User: The target is a STAS domain-containing protein from Bacteroidota.

Target sequence: MDFKIDTKSNYTLITPVEPLLNANLADQITDECQKLQESSAANFIIDLQACKDADTACFPKLLDLYEHAYTSGQSLVFIHVQDNVMQKMKQEQLHLTLNIAPTLIEAVDIVNMEILERDLFNEE

Starting binder: SLSFEEFIEILEEIREKLIEIKKIFEELGEPKLAEKAERLIEAVEEHIEELRRAIREGLEEETREYAARIVGKYIRLLEQFEKLVRKLQ

Here is the predicted structure of the unmutated complex.
């Protein structure tokens, strides 16, 4: 049992249970997102509530995951980022690129806004 | 940097402009575009309330990055709707 997965109509919520956000966890999240992309409900919300700390060596992997989702027309949002992880993200300026929201409600709002934006400009 | 009150003022201005745009789409016979504008109006109203709640609860610092990103997205979406209105008129 690697992750808690909760699939909704327009997003999938992925909740890792590991306390350290590191390169291995980032790879596992990436692999899970790739498997789920085949199911077509491919906007993702990653709930980092269990992550008490981060090994910043994973940050390039998170940026790669975000960029792949973006170029694939998919939303990716991180939620429940604890203060010490957020501070590390800000020090390396990940907050300028990644979608980070405080809770699921705000993340769903971002996903819905991005769906509307794509709908407006790509599928007239 | 902008205060939370300034974020809310920008969002309120965007909401008013989207309401005007929705009416223009209705007058032009574009009900699907009017529906999209309405969905965005509802979303911005929810975000205004979320930001007001953050002020009441003293959570501005925790919410600042989300608020800034949201305001930026609404500005871009409003601009795109305004371009559509100009093309359809």
């Amino acid at each position: 049992m690697d992750f808690k997965i909760d699939t909704k109509s327009n997003y999938t919520l992925i909740t890792p249970v590991e306390p350290l956000l590191n390169a291995n966890l980032a790879d596992q999240i990436t692999d899970e997102c790739q498997k789920l992309q085949e199911s077509s409900a491919a906007n993702f919300i990653i709930d980092l509530q269990a992550c008490k700390d981060a090994d910043t060596a994973c940050f390039p992997k998170l940026l790669d995951l975000y960029e792949h989702a973006y170029t694939s027309g998919q939303s990716l949002v991180f939620i429940h980022v604890q203060d010490n992880v957020m501070q590390k993200m800000k020090q390396e300026q990940l907050h300028l690129t990644l979608n980070i929201a405080p809770t699921l409600i705000e993340a769903v709002d971002i996903v819905n806004m991005e769906i509307l934006e794509r709908d407006l400009f790509n599928e007239e | 940097s902008l205060s939370f009150e300034e974020f809310i003022e920008i969002l309120e201005e965007i909401r008013e402009k989207l309401i005007e745009i929705k009416k223009i789409f209705e007058e032009l016979g574009e009900p699907k575009l009017a529906e999209k504008a309405e969905r965005l109006i509802e979303a911005v109203e929810e975000h205004i309330e979320e930001l007001r709640r953050a002020i009441r609860e003293g959570l501005e610092e925790e919410t600042r990055e989300y608020a800034a990103r949201i305001v930026g997205k609404y500005i871009r979406l409003l601009e795109q709707f305004e371009k559509l209105v100009r093309k359809l008129q």

All structures and binding outcomes here are predictions, with no affinity measurements behind them.

What do K36M, E50R and F81M do to the starting binder?

Advisor: Computed binding holds level, so the start remains the baseline. R50 turns a repulsion with target D109 into a salt bridge, M36 rests against target D119 and L120, and M81 keeps the contact with L120. Any individual effects may be small or cancel out.

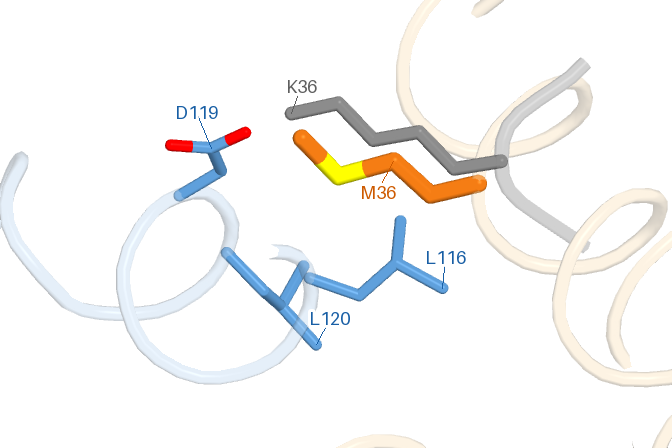
K36M beside target L116, D119 and L120, with the old side chain gray, the new one orange and target residues blue. Dashes in these pictures mark polar contacts in a single prediction; the description keeps to bonds found in a majority of the models.

User: What about K36M with E65K and L84I?

Advisor: Computed binding goes down sharply, and the variant is dropped. No reliable bound structure emerges. Binder E65 pairs with target K90 in the baseline, so a lysine there may be repelled, but the three replacements cannot be separated.

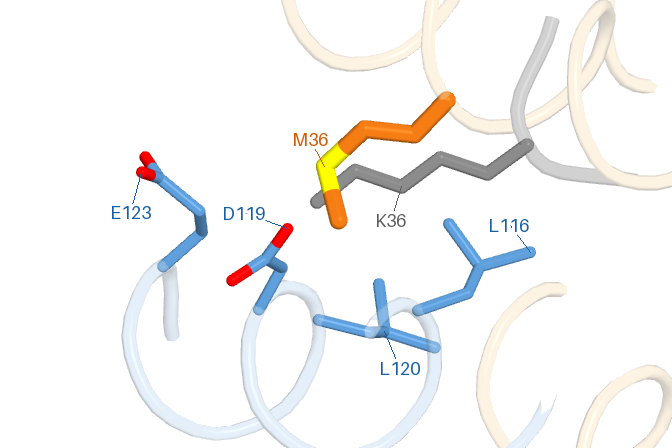
K36M with target L116, D119, L120 and E123.

User: And K36M with R64Q and E65F?

Advisor: This is a predicted loss, so the baseline stands. The binder's placement is again uncertain. Its R64 has no stable target contact to lose, whereas E65F removes the charge facing target K90, a possible but unproven cause.

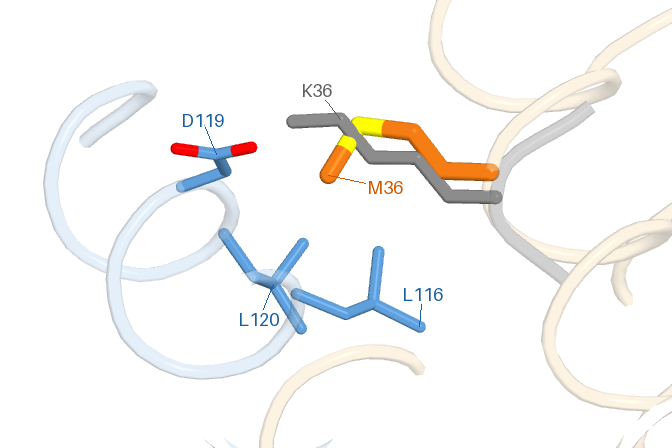
K36M near target L116, D119 and L120.

User: What happens with A43I and Y74A?

Advisor: They bring a large predicted gain, and both enter the baseline. On the binder's second helix, I43 reaches target N112 and M113, where alanine made no lasting contact. On the third, A74 only grazes M113, which the tyrosine leaned on. Binder L77 also gains target L116, and binder K83 pairs with target E124. Shifting bulk between the helices may seat them better around M113, though neither replacement can be credited alone.

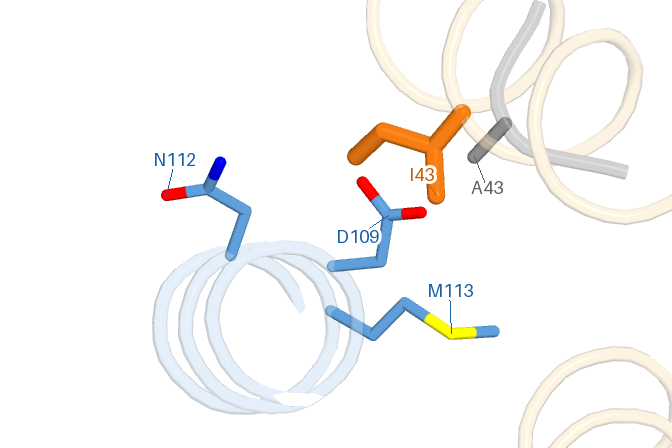
A43I with target D109, N112 and M113.

User: How does E50K fare?

Advisor: Computed binding hardly moves, and E50 stays. The lysine escapes repulsion from target E106 and pairs with target D109, but binder R53 loses its salt bridge to E106, which may offset the benefit.

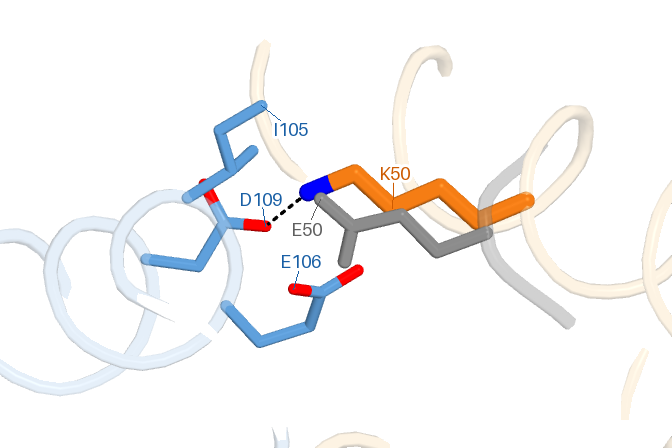
E50K beside target I105, E106 and D109.

User: What does F81Y do?

Advisor: It causes a large predicted loss, so F81 is retained. Either ring lies against target L120, but binder K36 and R53 lose salt bridges to target E123 and E106, and binder K73 leaves target M113. The added hydroxyl may fit this nonpolar spot poorly and shift the binder.

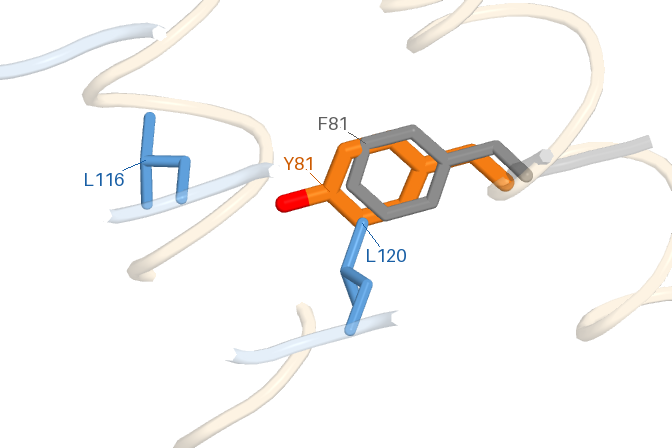
F81Y with target L116 and L120.

User: And E46H?

Advisor: Predicted binding is about the same, leaving the baseline as it is. Histidine hydrogen-bonds to target D109 instead of crowding it with negative charge. Meanwhile, binder E50 and R53 lose touch with target E106, perhaps cancelling that advantage.

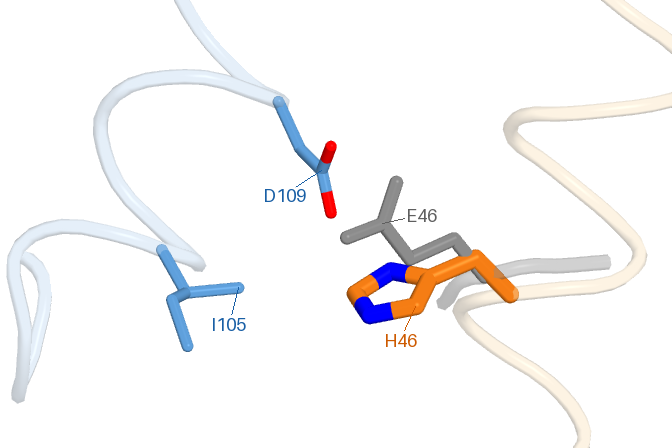
E46H near target I105 and D109.

User: What about K83H?

Advisor: There is no clear predicted change, and K83 stays. Histidine gives up the salt bridge with target E124 and finds no other partner, suggesting that this pairing at the target's very end contributes little.

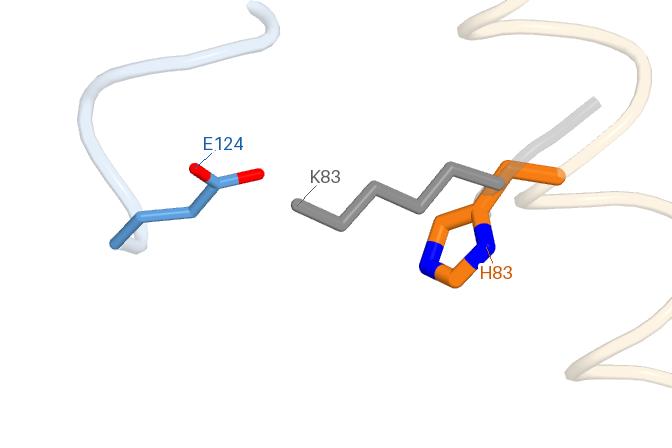
K83H with target E124.

User: How does E50F do?

Advisor: Computed binding goes up substantially, and F50 joins the baseline. The glutamate sat close to the like charge of target E106, while the ring lies against both E106 and the target's loop residue P102. Binder K36 also switches from target E123 to D119. Since lysine at position 50 removed the repulsion without helping, the new nonpolar packing is the likelier explanation.

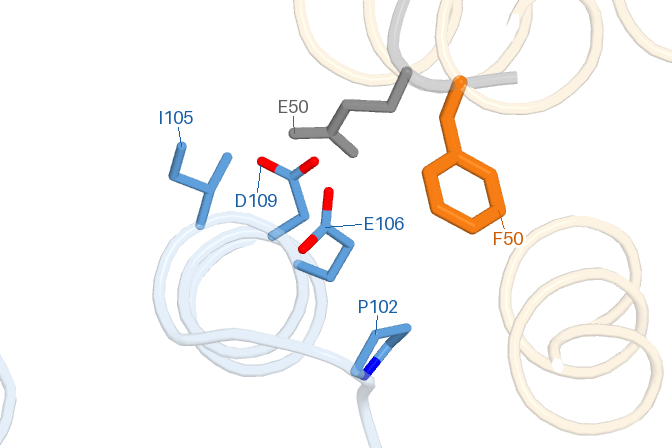
E50F among target P102, I105, E106 and D109.

User: What comes of E65Y?

Advisor: Computed binding stays roughly where it is, so the variant is set aside. Glutamate touches target H95, while tyrosine spreads across K90, H95 and L96. Binder R69 loses a hydrogen bond to the backbone of target L98, possibly balancing the broader contact.

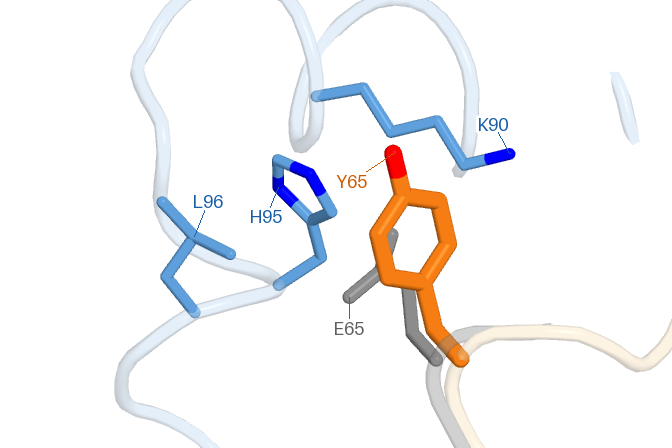
E65Y with target K90, H95 and L96.

User: And R39V?

Advisor: The prediction is essentially unchanged, and R39 remains. Arginine only brushes target L116 and valine has no consistent contact, so this second-helix position appears peripheral.

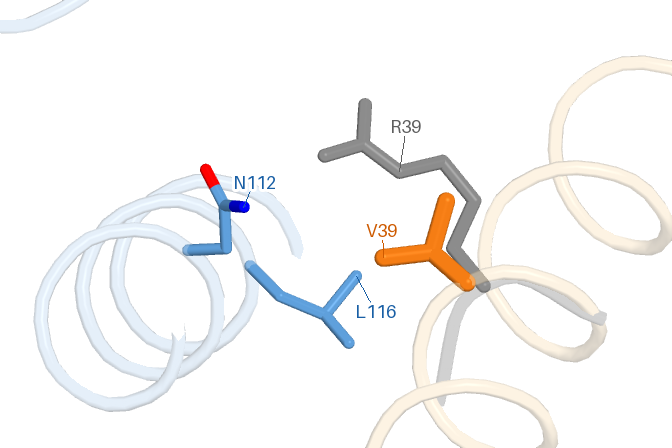
R39V near target N112 and L116.

User: What is the effect of K73N?

Advisor: Computed binding goes down steeply, so the baseline keeps K73. Lysine stretches from the third helix along target M113 and forms a salt bridge with E114. The shorter, neutral asparagine reaches only M113, and binder I43 and I70 lose target D109 and I110. New salt bridges elsewhere do not compensate, suggesting that lysine's length, charge or both matter here.

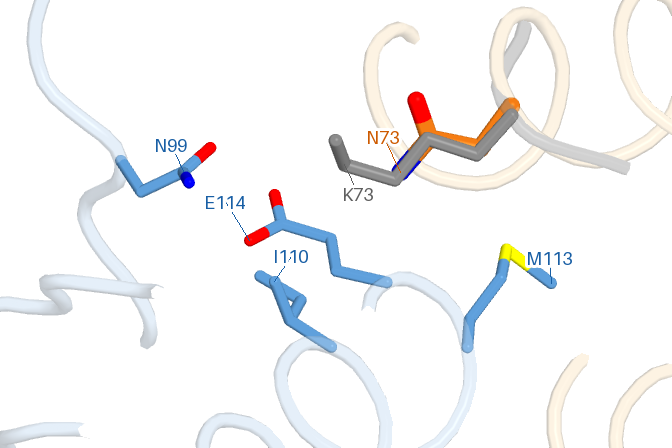
K73N with target N99, I110, M113 and E114.

User: What about E46R, T63L and E65Y together?

Advisor: The result is a predicted gain, and all three pass into the baseline. R46 replaces repulsion from target D109 with a salt bridge. L63 settles against target P102, which threonine scarcely reached, and Y65 extends from target H95 to K90 and L96. E65Y was neutral alone, so the gain probably involves one or both of the others, or the combination.

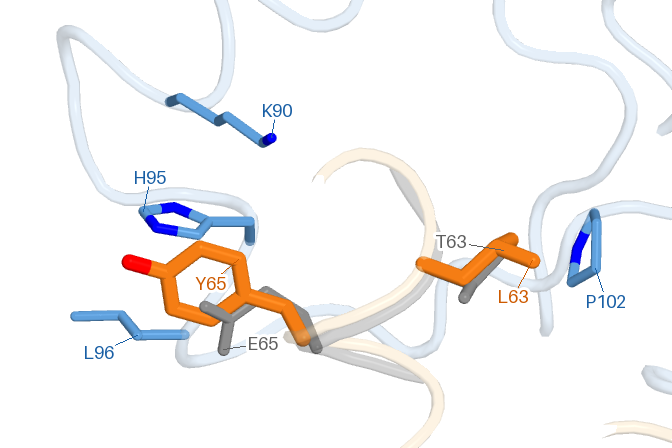
E65Y and T63L with target K90, H95, L96 and P102.

User: How does R76E compare?

Advisor: It comes out about even in computed binding, and R76 stays. A salt bridge to target E117 becomes a meeting of like charges, and binder Q80 loses its hydrogen bond to that residue's backbone. The contacts do not explain why this is tolerated.

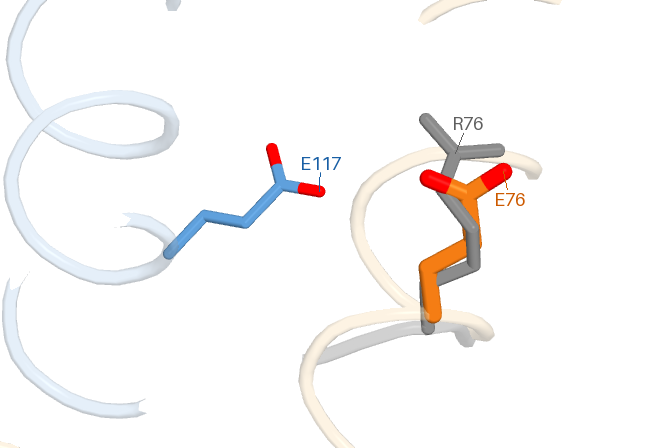
R76E beside target E117.

User: What do Y66K and K87H do?

Advisor: A large predicted loss follows, and neither is kept. Binder K66 still meets target A101, P102 and E106, but lacks the tyrosine's contact with I110. H87 gives up the lysine's hydrogen bonds to the backbone of target E123 and E124. Removing a ring from a largely nonpolar patch is a plausible cause, though either replacement could be responsible.

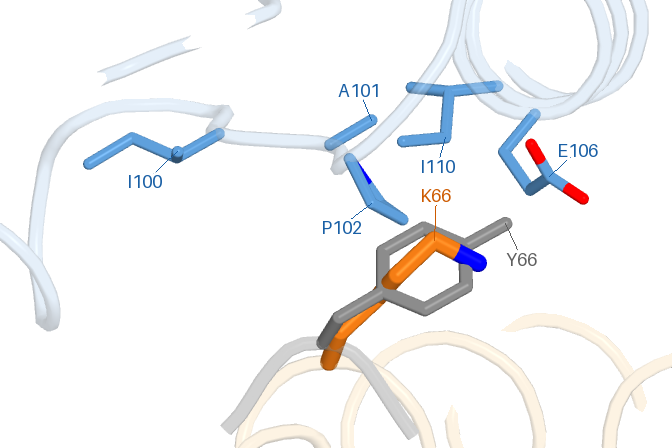
Y66K among target I100, A101, P102, E106 and I110.

User: And F81L?

Advisor: Computed binding is steady, so F81 stays in the baseline. Leucine sits against target L120 as phenylalanine does. Taken with the tyrosine variant, this suggests that nonpolar character matters more here than an aromatic ring.

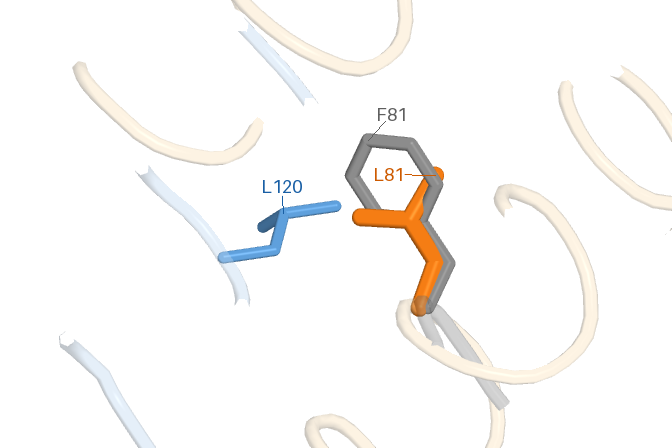
F81L beside target L120.

User: What happens when Y65D accompanies F81L?

Advisor: Neither a gain nor a loss is predicted, and the baseline holds. D65 keeps target H95, gives up L96 and forms a salt bridge with K90, while L81 still touches target L120. Charge pairing may substitute for the tyrosine's wider packing.

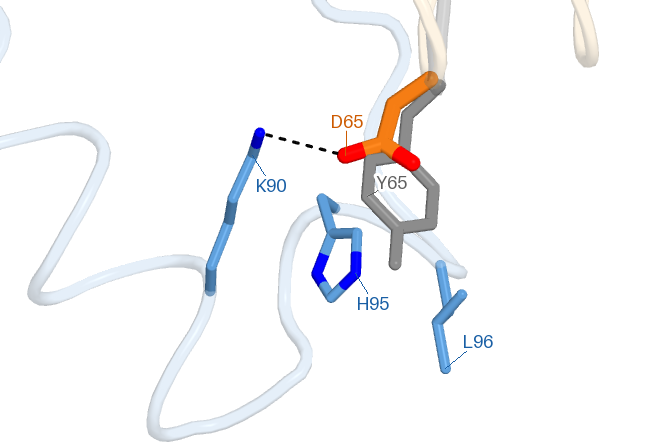
Y65D with target K90, H95 and L96.

User: Which design is best overall, and what does this target want from a binder?

Advisor: The best carries A43I, E46R, E50F, T63L, E65Y and Y74A, a large predicted gain over the start, with a confidently modelled interface.

Its sequence: SLSFEEFIEILEEIREKLIEIKKIFEELGEPKLAEKAERLIEIVERHIEFLRRAIREGLEEELRYYAARIVGKAIRLLEQFEKLVRKLQ

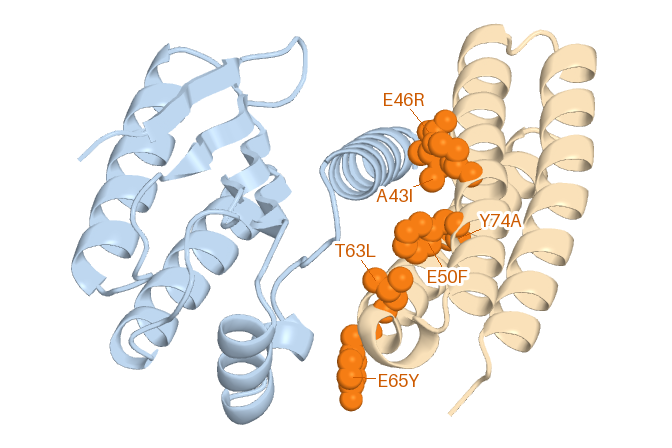
The whole complex, with the target pale blue, the binder pale orange and side chains that differ from the start as orange spheres.

The predictions favor a binder whose second and third helices cover the nonpolar parts of an acidic target helix and the loop before it. Near target M113, they favor isoleucine at binder position 43 together with a small residue at 74. Around target P102, E106 and I110, they favor aromatic rings at binder 50 and probably 66. Against target L120, binder 81 suits phenylalanine or leucine.

Charge matters selectively. Binder 73 appears to need a long, positive side chain reaching target E114. Arginine at binder 46, facing target D109, is favored as part of a set with binder L63 and Y65, while the salt bridges from binder 76 and 83 each seem dispensable. Binder 65, near target K90, accepts tyrosine or an acidic residue.

On these predictions, the replacements to avoid are F81Y and K73N. Y66K with K87H also deserves caution, as do lysine and phenylalanine at binder 65, although those predicted losses come only from combined replacements.